Interviewer: The target is a 4Fe-4S Wbl-type domain-containing protein from Actinomadura, or possibly one domain of it: MTVHPSKLSLTSREALGFTEAECLYDPELHTGPEAVDESPEEEAARHLIATEVCLACPLLGQCLRRAVAGSPEPGIWGTFDAESLTAIIDDGNTADHALSEVA

The starting minibinder is: SNIDKMAFKLIFRQLNELEDILNSIEDKSTREYKHAFQMAQILKRFVRKQIAKENPSKAMLKIIRRELKRLVKKVVALQ

Modelled complex:
Amino acid sequence: MTVHPSKLSLTSREALGFTEAECLYDPELHTGPEAVDESPEEEAARHLIATEVCLACPLLGQCLRRAVAGSPEPGIWGTFDAESLTAIIDDGNTADHALSEVA
Amino acid sequence: SNIDKMAFKLIFRQLNELEDILNSIEDKSTREYKHAFQMAQILKRFVRKQIAKENPSKAMLKIIRRELKRLVKKVVALQ
């Protein structure tokens, strides 16, 4: 599983080029709260807000490339949830195609 | 409901108060400041949309309250 940028250690963020990621400030906004279960409606509301943070992130493209290059752990990656990215890739599309759909 | 709409209106006022505090902060060049200001703007956009709805979302109210609490902590840390 590829670790979400918001969960990377400081050293890993520096090495991988994710020090400017907007998701670092609120990891649970992107990967979900650890202490509580969310209803489907609450999860959808969280995703909408996380999407706005991703849209403002200077690393949106790099985040998406990281997600499609591996097996992204659950969370919001470059405005997409990991499950949606996995479904797109499994539909026989390549990483290049997934990148084209984001643009 | 009218109660949910009133809750969103209160949050909008609270976000305006946080914005006033952010505007008073001397160093606006840090990424922490820019992030806090941006989060305030994002939350205000979602709150405005909910106020305009006939049936505001209780799920959105819960999530925005959680994010507002986090934003308060960020603003306090910047003072």
């Amino acid at each position: 599983m590829t670790v979400h940028p918001s969960k990377l250690s400081l050293t890993s963020r520096e090495a991988l080029g994710f020090t400017e990621a907007e998701c670092l400030y609120d990891p649970e906004l992107h990967t979900g709260p650890e202490a509580v279960d969310e209803s489907p409606e609450e999860e959808a509301a969280r995703h909408l807000i996380a999407t706005e943070v991703c849209l403002a992130c200077p690393l949106l493209g790099q985040c998406l490339r990281r997600a499609v290059a591996g097996s992204p752990e659950p969370g919001i990656w470059g405005t997409f949830d990991a499950e949606s990215l996995t479904a797109i890739i499994d539909d026989g599309n390549t990483a290049d195609h997934a990148l084209s759909e984001v643009a | 409901s009218n109660i949910d709409k009133m809750a969103f209106k209160l949050i909008f006022r609270q976000l305006n108060e946080l914005e006033d505090i952010l505007n008073s902060i001397e160093d606006k060049s840090t990424r922490e400041y820019k992030h806090a200001f941006q989060m305030a703007q994002i939350l205000k956009r979602f709150v405005r949309k909910q106020i305009a709805k006939e049936n505001p979302s209780k799920a959105m109210l819960k999530i925005i309250r959680r994010e507002l609490k986090r934003l308060v902590k960020k603003v306090v840390a910047l003072q």

Designer: Every structure and outcome here comes from prediction, and none from laboratory measurement.

Interviewer: The first step puts methionine in place of Arg31, in the binder's second helix. What happens?

Designer: It ranks worse. Arginine lies against the target's Glu20 and hydrogen-bonds to the backbone of Thr19, both in a loop. Methionine touches Glu20 and Tyr25 but offers neither that bond nor a positive charge, and either loss could matter beside an acidic loop.

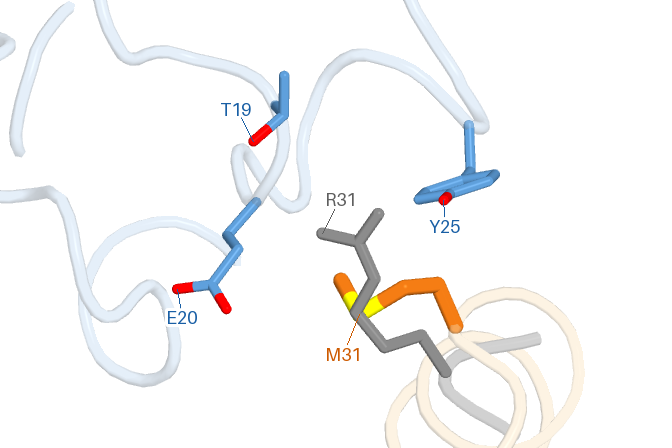
Methionine in place of Arg31, with the old side chain gray, the new one orange, and the target's Thr19, Glu20 and Tyr25 blue. Throughout, dashed lines are the polar contacts of just the one model drawn; some don't hold up in repeat predictions, and the text doesn't count them.

Interviewer: What about lysine in place of Phe46, farther along that helix?

Designer: Predicted affinity falls sharply. The phenyl ring rests on Leu48, Ile49 and Glu52 of a target helix, and with lysine the complex can no longer be modelled reliably. I infer that this largely greasy patch suits a ring much better than a charged chain.

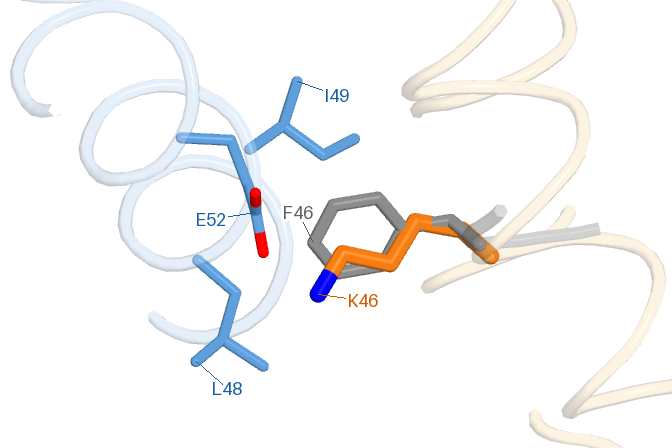
Lysine in place of Phe46, with the target's Leu48, Ile49 and Glu52.

Interviewer: And tyrosine in place of Arg66, in the binder's third helix?

Designer: The modelled interaction gets weaker. Arginine forms a salt bridge with the target's Glu38, though it also sits near the like-charged Arg46. Tyrosine instead hydrogen-bonds to Glu28, and the binder's Arg70 gains a salt bridge to Asp26. The rigid ring may fit awkwardly, but these contacts don't settle the cause.

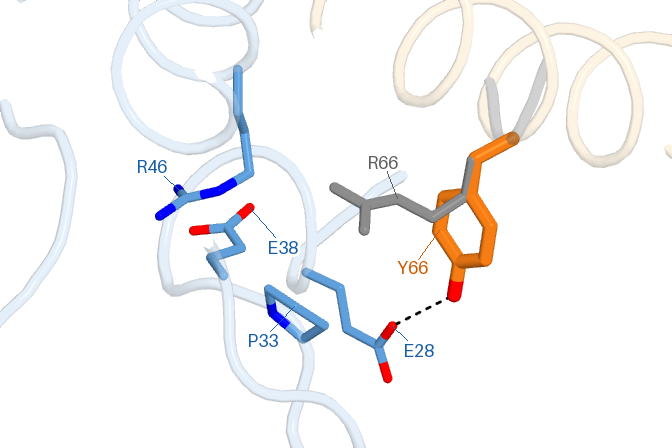
Tyrosine in place of Arg66, with the target's Glu28, Pro33, Glu38 and Arg46.

Interviewer: How does glutamine in place of Glu32 fare, back in the second helix?

Designer: It is predicted to be neutral. Both side chains only graze the target's Tyr25, so the charge seems to matter little. The binder's Arg31 picks up contact with Tyr25, without evident benefit.

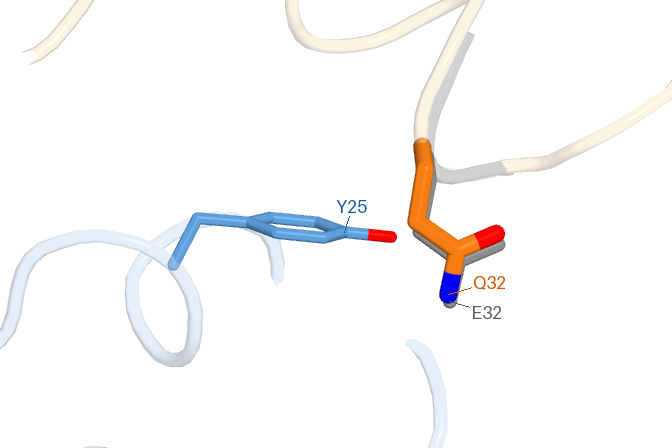
Glutamine in place of Glu32, beside the target's Tyr25.

Interviewer: Next comes glutamate in place of Arg31.

Designer: Computed binding goes down steeply. The contacts with the target's Thr19 and Glu20 vanish, and the new carboxylate lands near Glu22, where repulsion is likely. Elsewhere, the binder's Arg70 takes over the Asp26 salt bridge from Lys74, which bonds to the Tyr25 backbone instead.

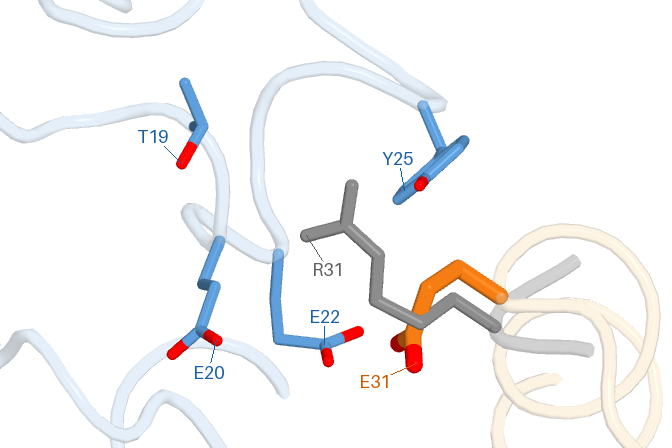
Glutamate in place of Arg31, with the target's Thr19, Glu20, Glu22 and Tyr25.

Interviewer: What does methionine in place of Gln38 do, midway along the second helix?

Designer: It ranks better and becomes the incumbent. Glutamine touches only the target's Ala56, while methionine also reaches Val53 and Glu22. A flexible nonpolar chain plausibly covers the valine and alanine better than an amide can. The binder's Arg31 also settles against Tyr25.

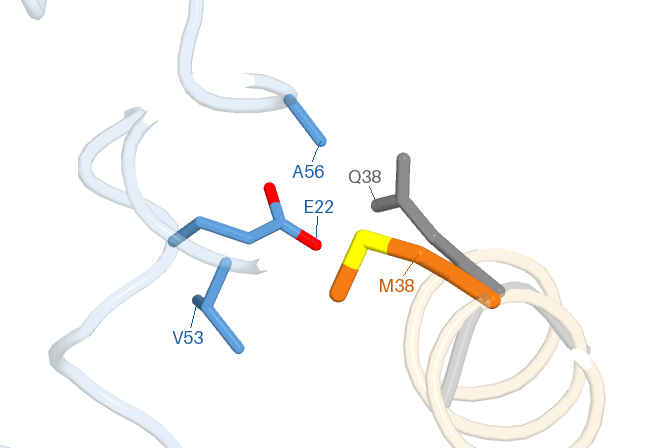
Methionine in place of Gln38, with the target's Glu22, Val53 and Ala56.

Interviewer: With Met38 carried forward, what about isoleucine in place of Arg66?

Designer: Predicted affinity holds level. In the incumbent, arginine touches the target's Pro33, pairs with Glu38 and lies near Arg46. Isoleucine makes no lasting contact, and the binder's His35 loses its hydrogen bond to Asp26. Perhaps arginine's attraction and repulsion roughly cancel. In any case, losing the Glu38 bridge is unlikely to be the whole explanation for the tyrosine result.

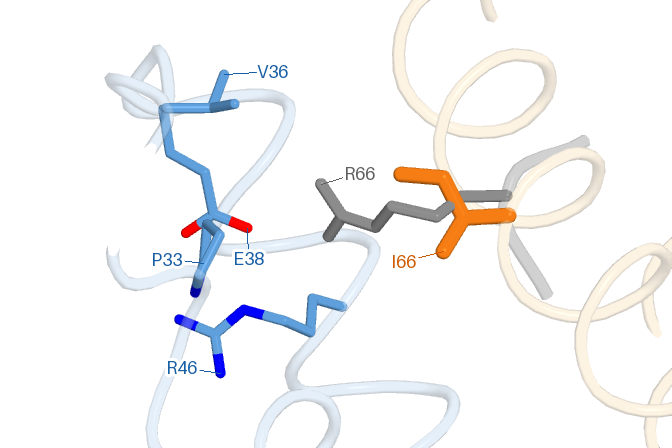
Isoleucine in place of Arg66, with the target's Pro33, Val36, Glu38 and Arg46.

Interviewer: And threonine in place of Ile63, one helical turn earlier?

Designer: It ranks about the same. Isoleucine lies across the target's Glu42, Ala45 and Arg46, and the smaller threonine keeps Ala45 and Arg46. Its branched shape may preserve enough of the fit on this partly polar surface.

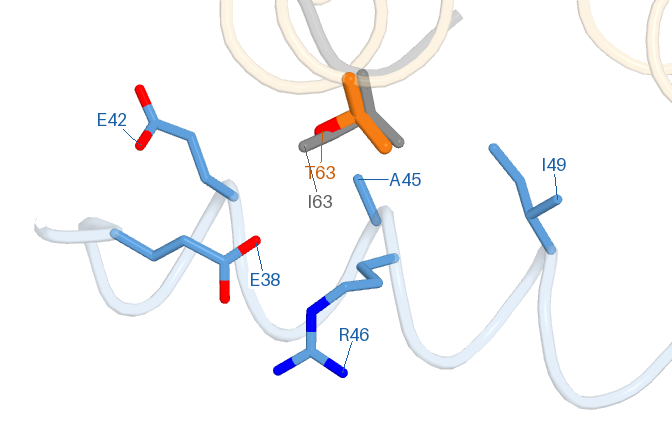
Threonine in place of Ile63, with the target's Glu38, Glu42, Ala45, Arg46 and Ile49.

Interviewer: Suppose we take isoleucine in place of Glu32.

Designer: Computed binding hardly moves. The incumbent's glutamate rests against the target's Tyr25, and so does isoleucine. Around it, the binder's Lys74 gains contact with Tyr25 as Arg31 loses it, and Asp26 trades His35 and Lys74 for Arg70. The reshuffling brings no apparent net gain.

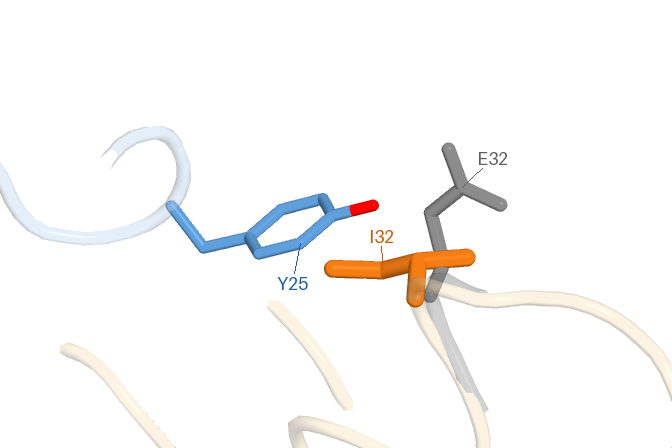
Isoleucine in place of Glu32, beside the target's Tyr25.

Interviewer: What comes of aspartate in place of Phe46?

Designer: That mutation is predicted to be deleterious. The ring's contacts with the target's Leu48, Ile49 and Glu52 give way to a short carboxylate close to Glu52's own negative charge. Since both charges fare poorly here, losing the ring's nonpolar surface is the likely common cause.

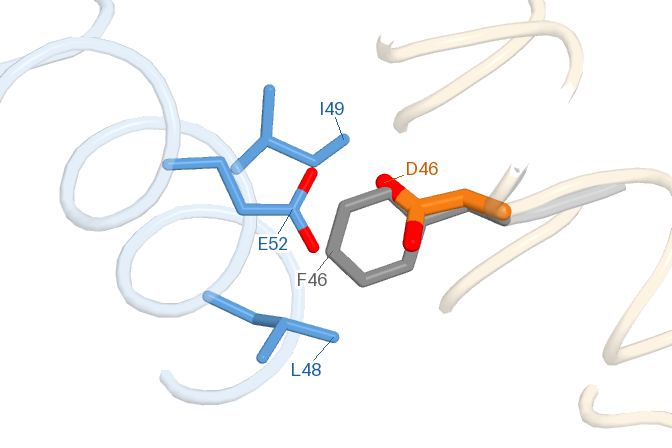
Aspartate in place of Phe46, with the target's Leu48, Ile49 and Glu52.

Interviewer: And aspartate in place of Arg31?

Designer: Predicted affinity falls. Arginine spans the target's Thr19, Glu20 and Tyr25, whereas aspartate just brushes Tyr25. It probably lacks the reach, and like glutamate it brings negative charge to an acidic region.

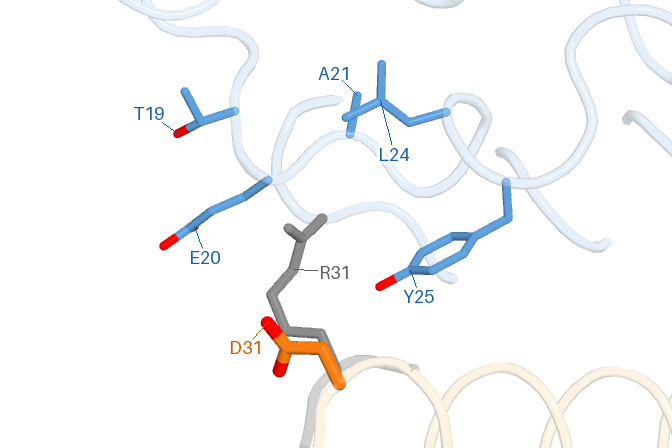
Aspartate in place of Arg31, with the target's Thr19, Glu20, Ala21, Leu24 and Tyr25.

Interviewer: How does glutamine in place of Glu32 do now that Met38 is present?

Designer: Again it is predicted to be neutral. Contact with the target's Tyr25 becomes marginal, and the binder's His35 loses its hydrogen bond to Asp26. Neither seems to count for much.

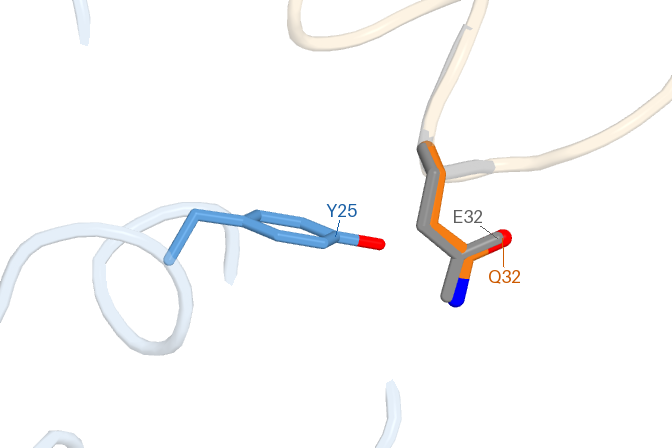
Glutamine in place of Glu32, next to the target's Tyr25.

Interviewer: What about histidine in place of Leu43, also in the second helix?

Designer: The modelled interaction is about as strong as before. Leucine leans on the target's Ile49, which the more polar histidine only skims, and the binder's Ile63 slips off Ala45. Leu43 therefore looks like a minor contributor.

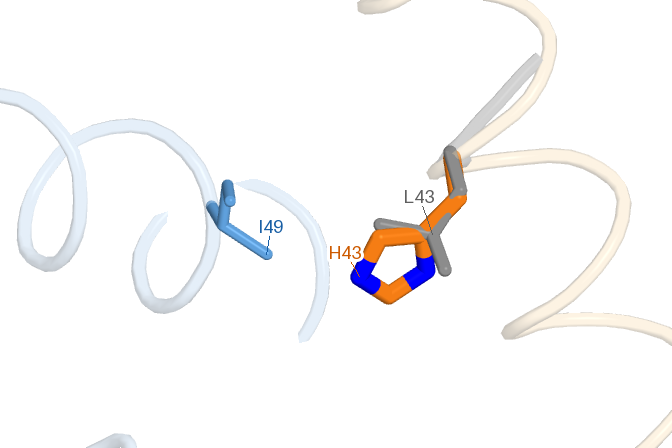
Histidine in place of Leu43, beside the target's Ile49.

Interviewer: The next step is tyrosine in place of His35, in the same helix.

Designer: Computed binding goes up, making this the incumbent. Histidine touches the target's Tyr25 and hydrogen-bonds to Glu22 and Asp26. Tyrosine gives up those bonds but lies against each of these residues, so broader ring contact may be worth more than exposed hydrogen bonds.

The neighbors shift too, which could contribute. The binder's Arg70 replaces Lys74 as the partner of Asp26, while Lys74 rests on Tyr25 and bonds to its backbone. Met38 leaves Glu22, and Met39 leaves Val53.

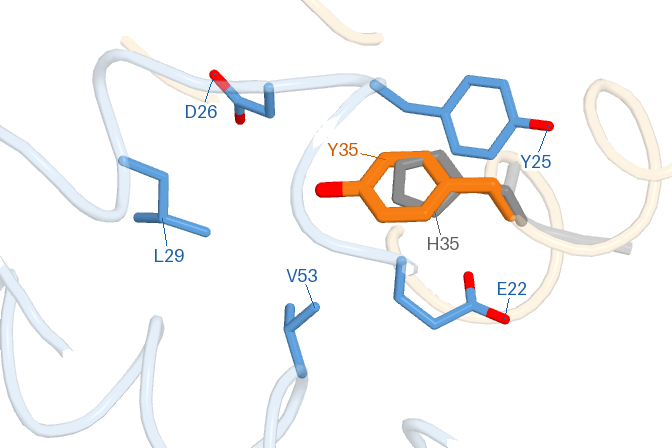
Tyrosine in place of His35, with the target's Glu22, Tyr25, Asp26, Leu29 and Val53.

Interviewer: Keeping Met38 and Tyr35, what happens with arginine in place of Gln14, in the binder's first helix?

Designer: It is predicted to be beneficial and is carried forward. Neither side chain makes a persistent contact with the target, so the interface offers no explanation. Extra positive charge might suit this acidic target at a distance, or the helix might be steadier, but both are guesses.

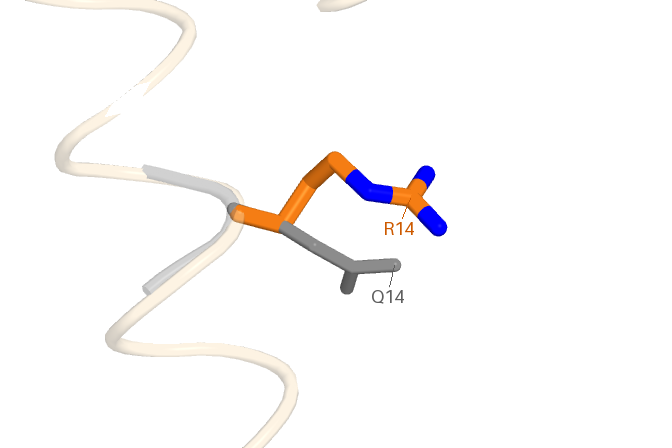
Arginine in place of Gln14, with no target residue near enough to draw.

Interviewer: And tryptophan in place of Glu67, in the third helix?

Designer: It ranks level with the incumbent. Glutamate touches the target's Leu29 and sits near the like-charged Asp26. Tryptophan removes that pairing and covers Asp26, Glu28 and Leu29, while the binder's Tyr35 and Lys74 gain polar links to Asp26. However, Arg31 loses the target's Tyr25, Tyr35 loses Glu22, and Met60 loses Ile49. Gains and losses may cancel.

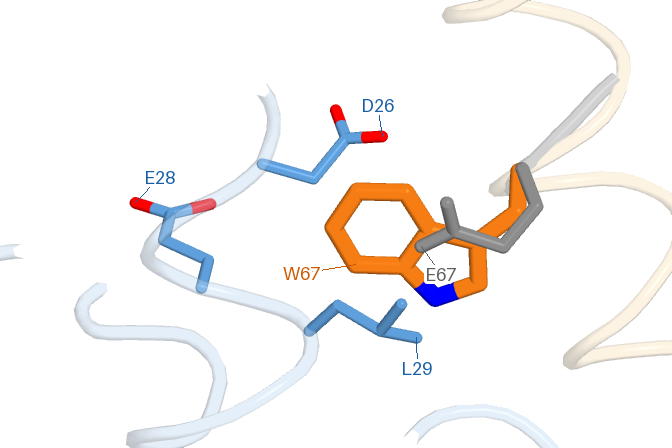
Tryptophan in place of Glu67, with the target's Asp26, Glu28 and Leu29.

Interviewer: What does threonine in place of Glu32 give?

Designer: Predicted affinity is essentially unchanged. The shorter threonine scarcely reaches the target's Tyr25, where glutamate rests. With acidic, polar and nonpolar side chains all comparable, this position appears permissive.

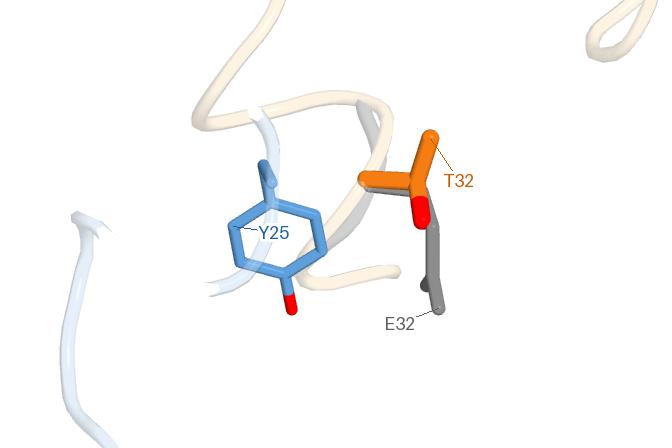
Threonine in place of Glu32, beside the target's Tyr25.

Interviewer: How about histidine in place of Arg31?

Designer: Computed binding stays about the same. Histidine keeps contact with the target's Tyr25 but loses Glu20 and the hydrogen bond to Thr19. So neither that bond nor a full positive charge seems essential, at least in this incumbent. A polar ring against Tyr25 may compensate in a way methionine does not, though methionine belongs to a step on the starting design.

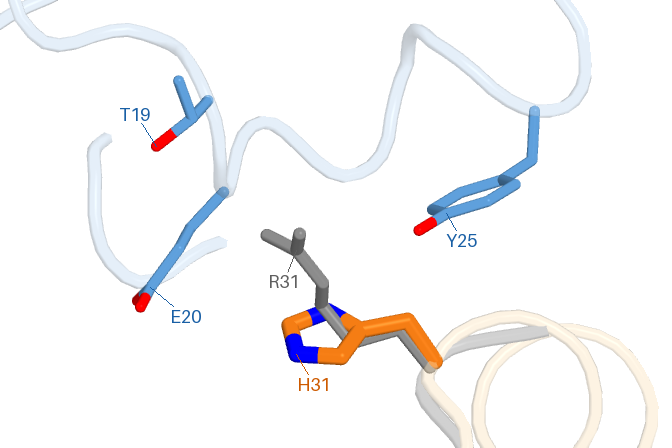
Histidine in place of Arg31, with the target's Thr19, Glu20 and Tyr25.

Interviewer: And tyrosine in place of Phe46?

Designer: It is predicted to be neutral. The ring still covers the target's Leu48, Ile49 and Glu52, and its hydroxyl adds a hydrogen bond to Glu52. Nearby, the binder's Tyr35 gains Val53, Ile42 moves from Val53 to Ile49, and Leu43 loses Ile49. The ring appears to be what matters, with no clear gain from the extra bond.

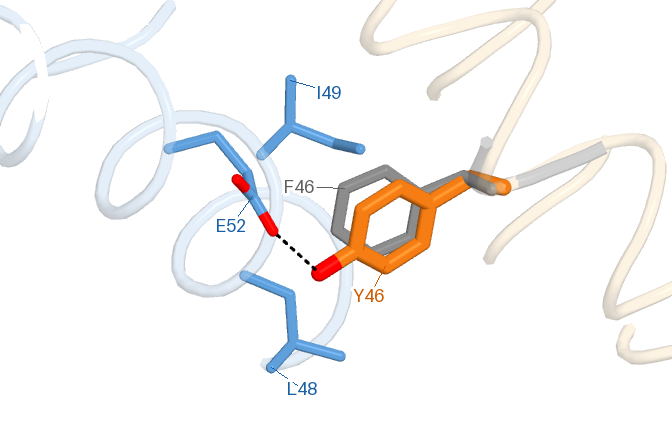
Tyrosine in place of Phe46, with the target's Leu48, Ile49 and Glu52.

Interviewer: Which design comes out best overall?

Designer: The one with arginine in place of Gln14, tyrosine in place of His35 and methionine in place of Gln38. It ranks far better than the start, and its interface is predicted with confidence.

Its sequence is: SNIDKMAFKLIFRRLNELEDILNSIEDKSTREYKYAFMMAQILKRFVRKQIAKENPSKAMLKIIRRELKRLVKKVVALQ

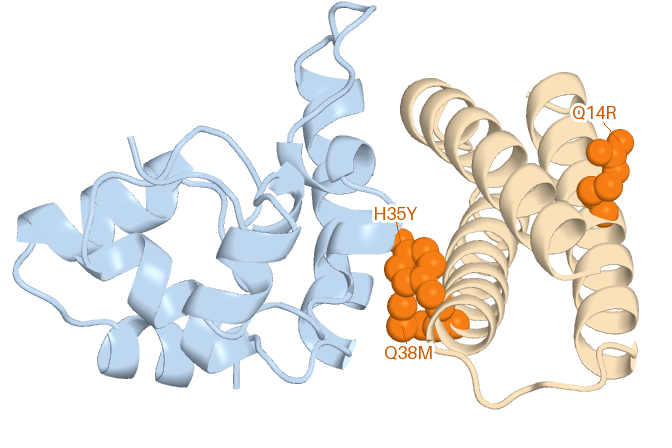
The final complex, with the target pale blue, the binder pale orange and the side chains that differ from the start as orange spheres.

Interviewer: So what does this target want from a binder?

Designer: The predictions favor nonpolar contact from the binder's second helix: an aromatic ring at position 46 over the target's Leu48 and Ile49, methionine at 38 against Val53, and tyrosine at 35 across Glu22, Tyr25 and Asp26. They favor arginine or histidine at binder position 31, and arginine at 14 for reasons that remain unclear.

The binder's Ile42, Ala59 and Met60 add further packing, while its Arg45, Lys62 and Arg70 pair with the target's Glu52, Glu42 and Asp26/Glu28, respectively. No step mutates these, so their individual worth is unknown. Binder positions 32, 43, 63 and 67 tolerate the substitutions tried, and 66 accepts isoleucine.

What the predictions disfavor in the binder is an acid or methionine at 31, tyrosine at 66, and a charge of either sign replacing the ring at 46.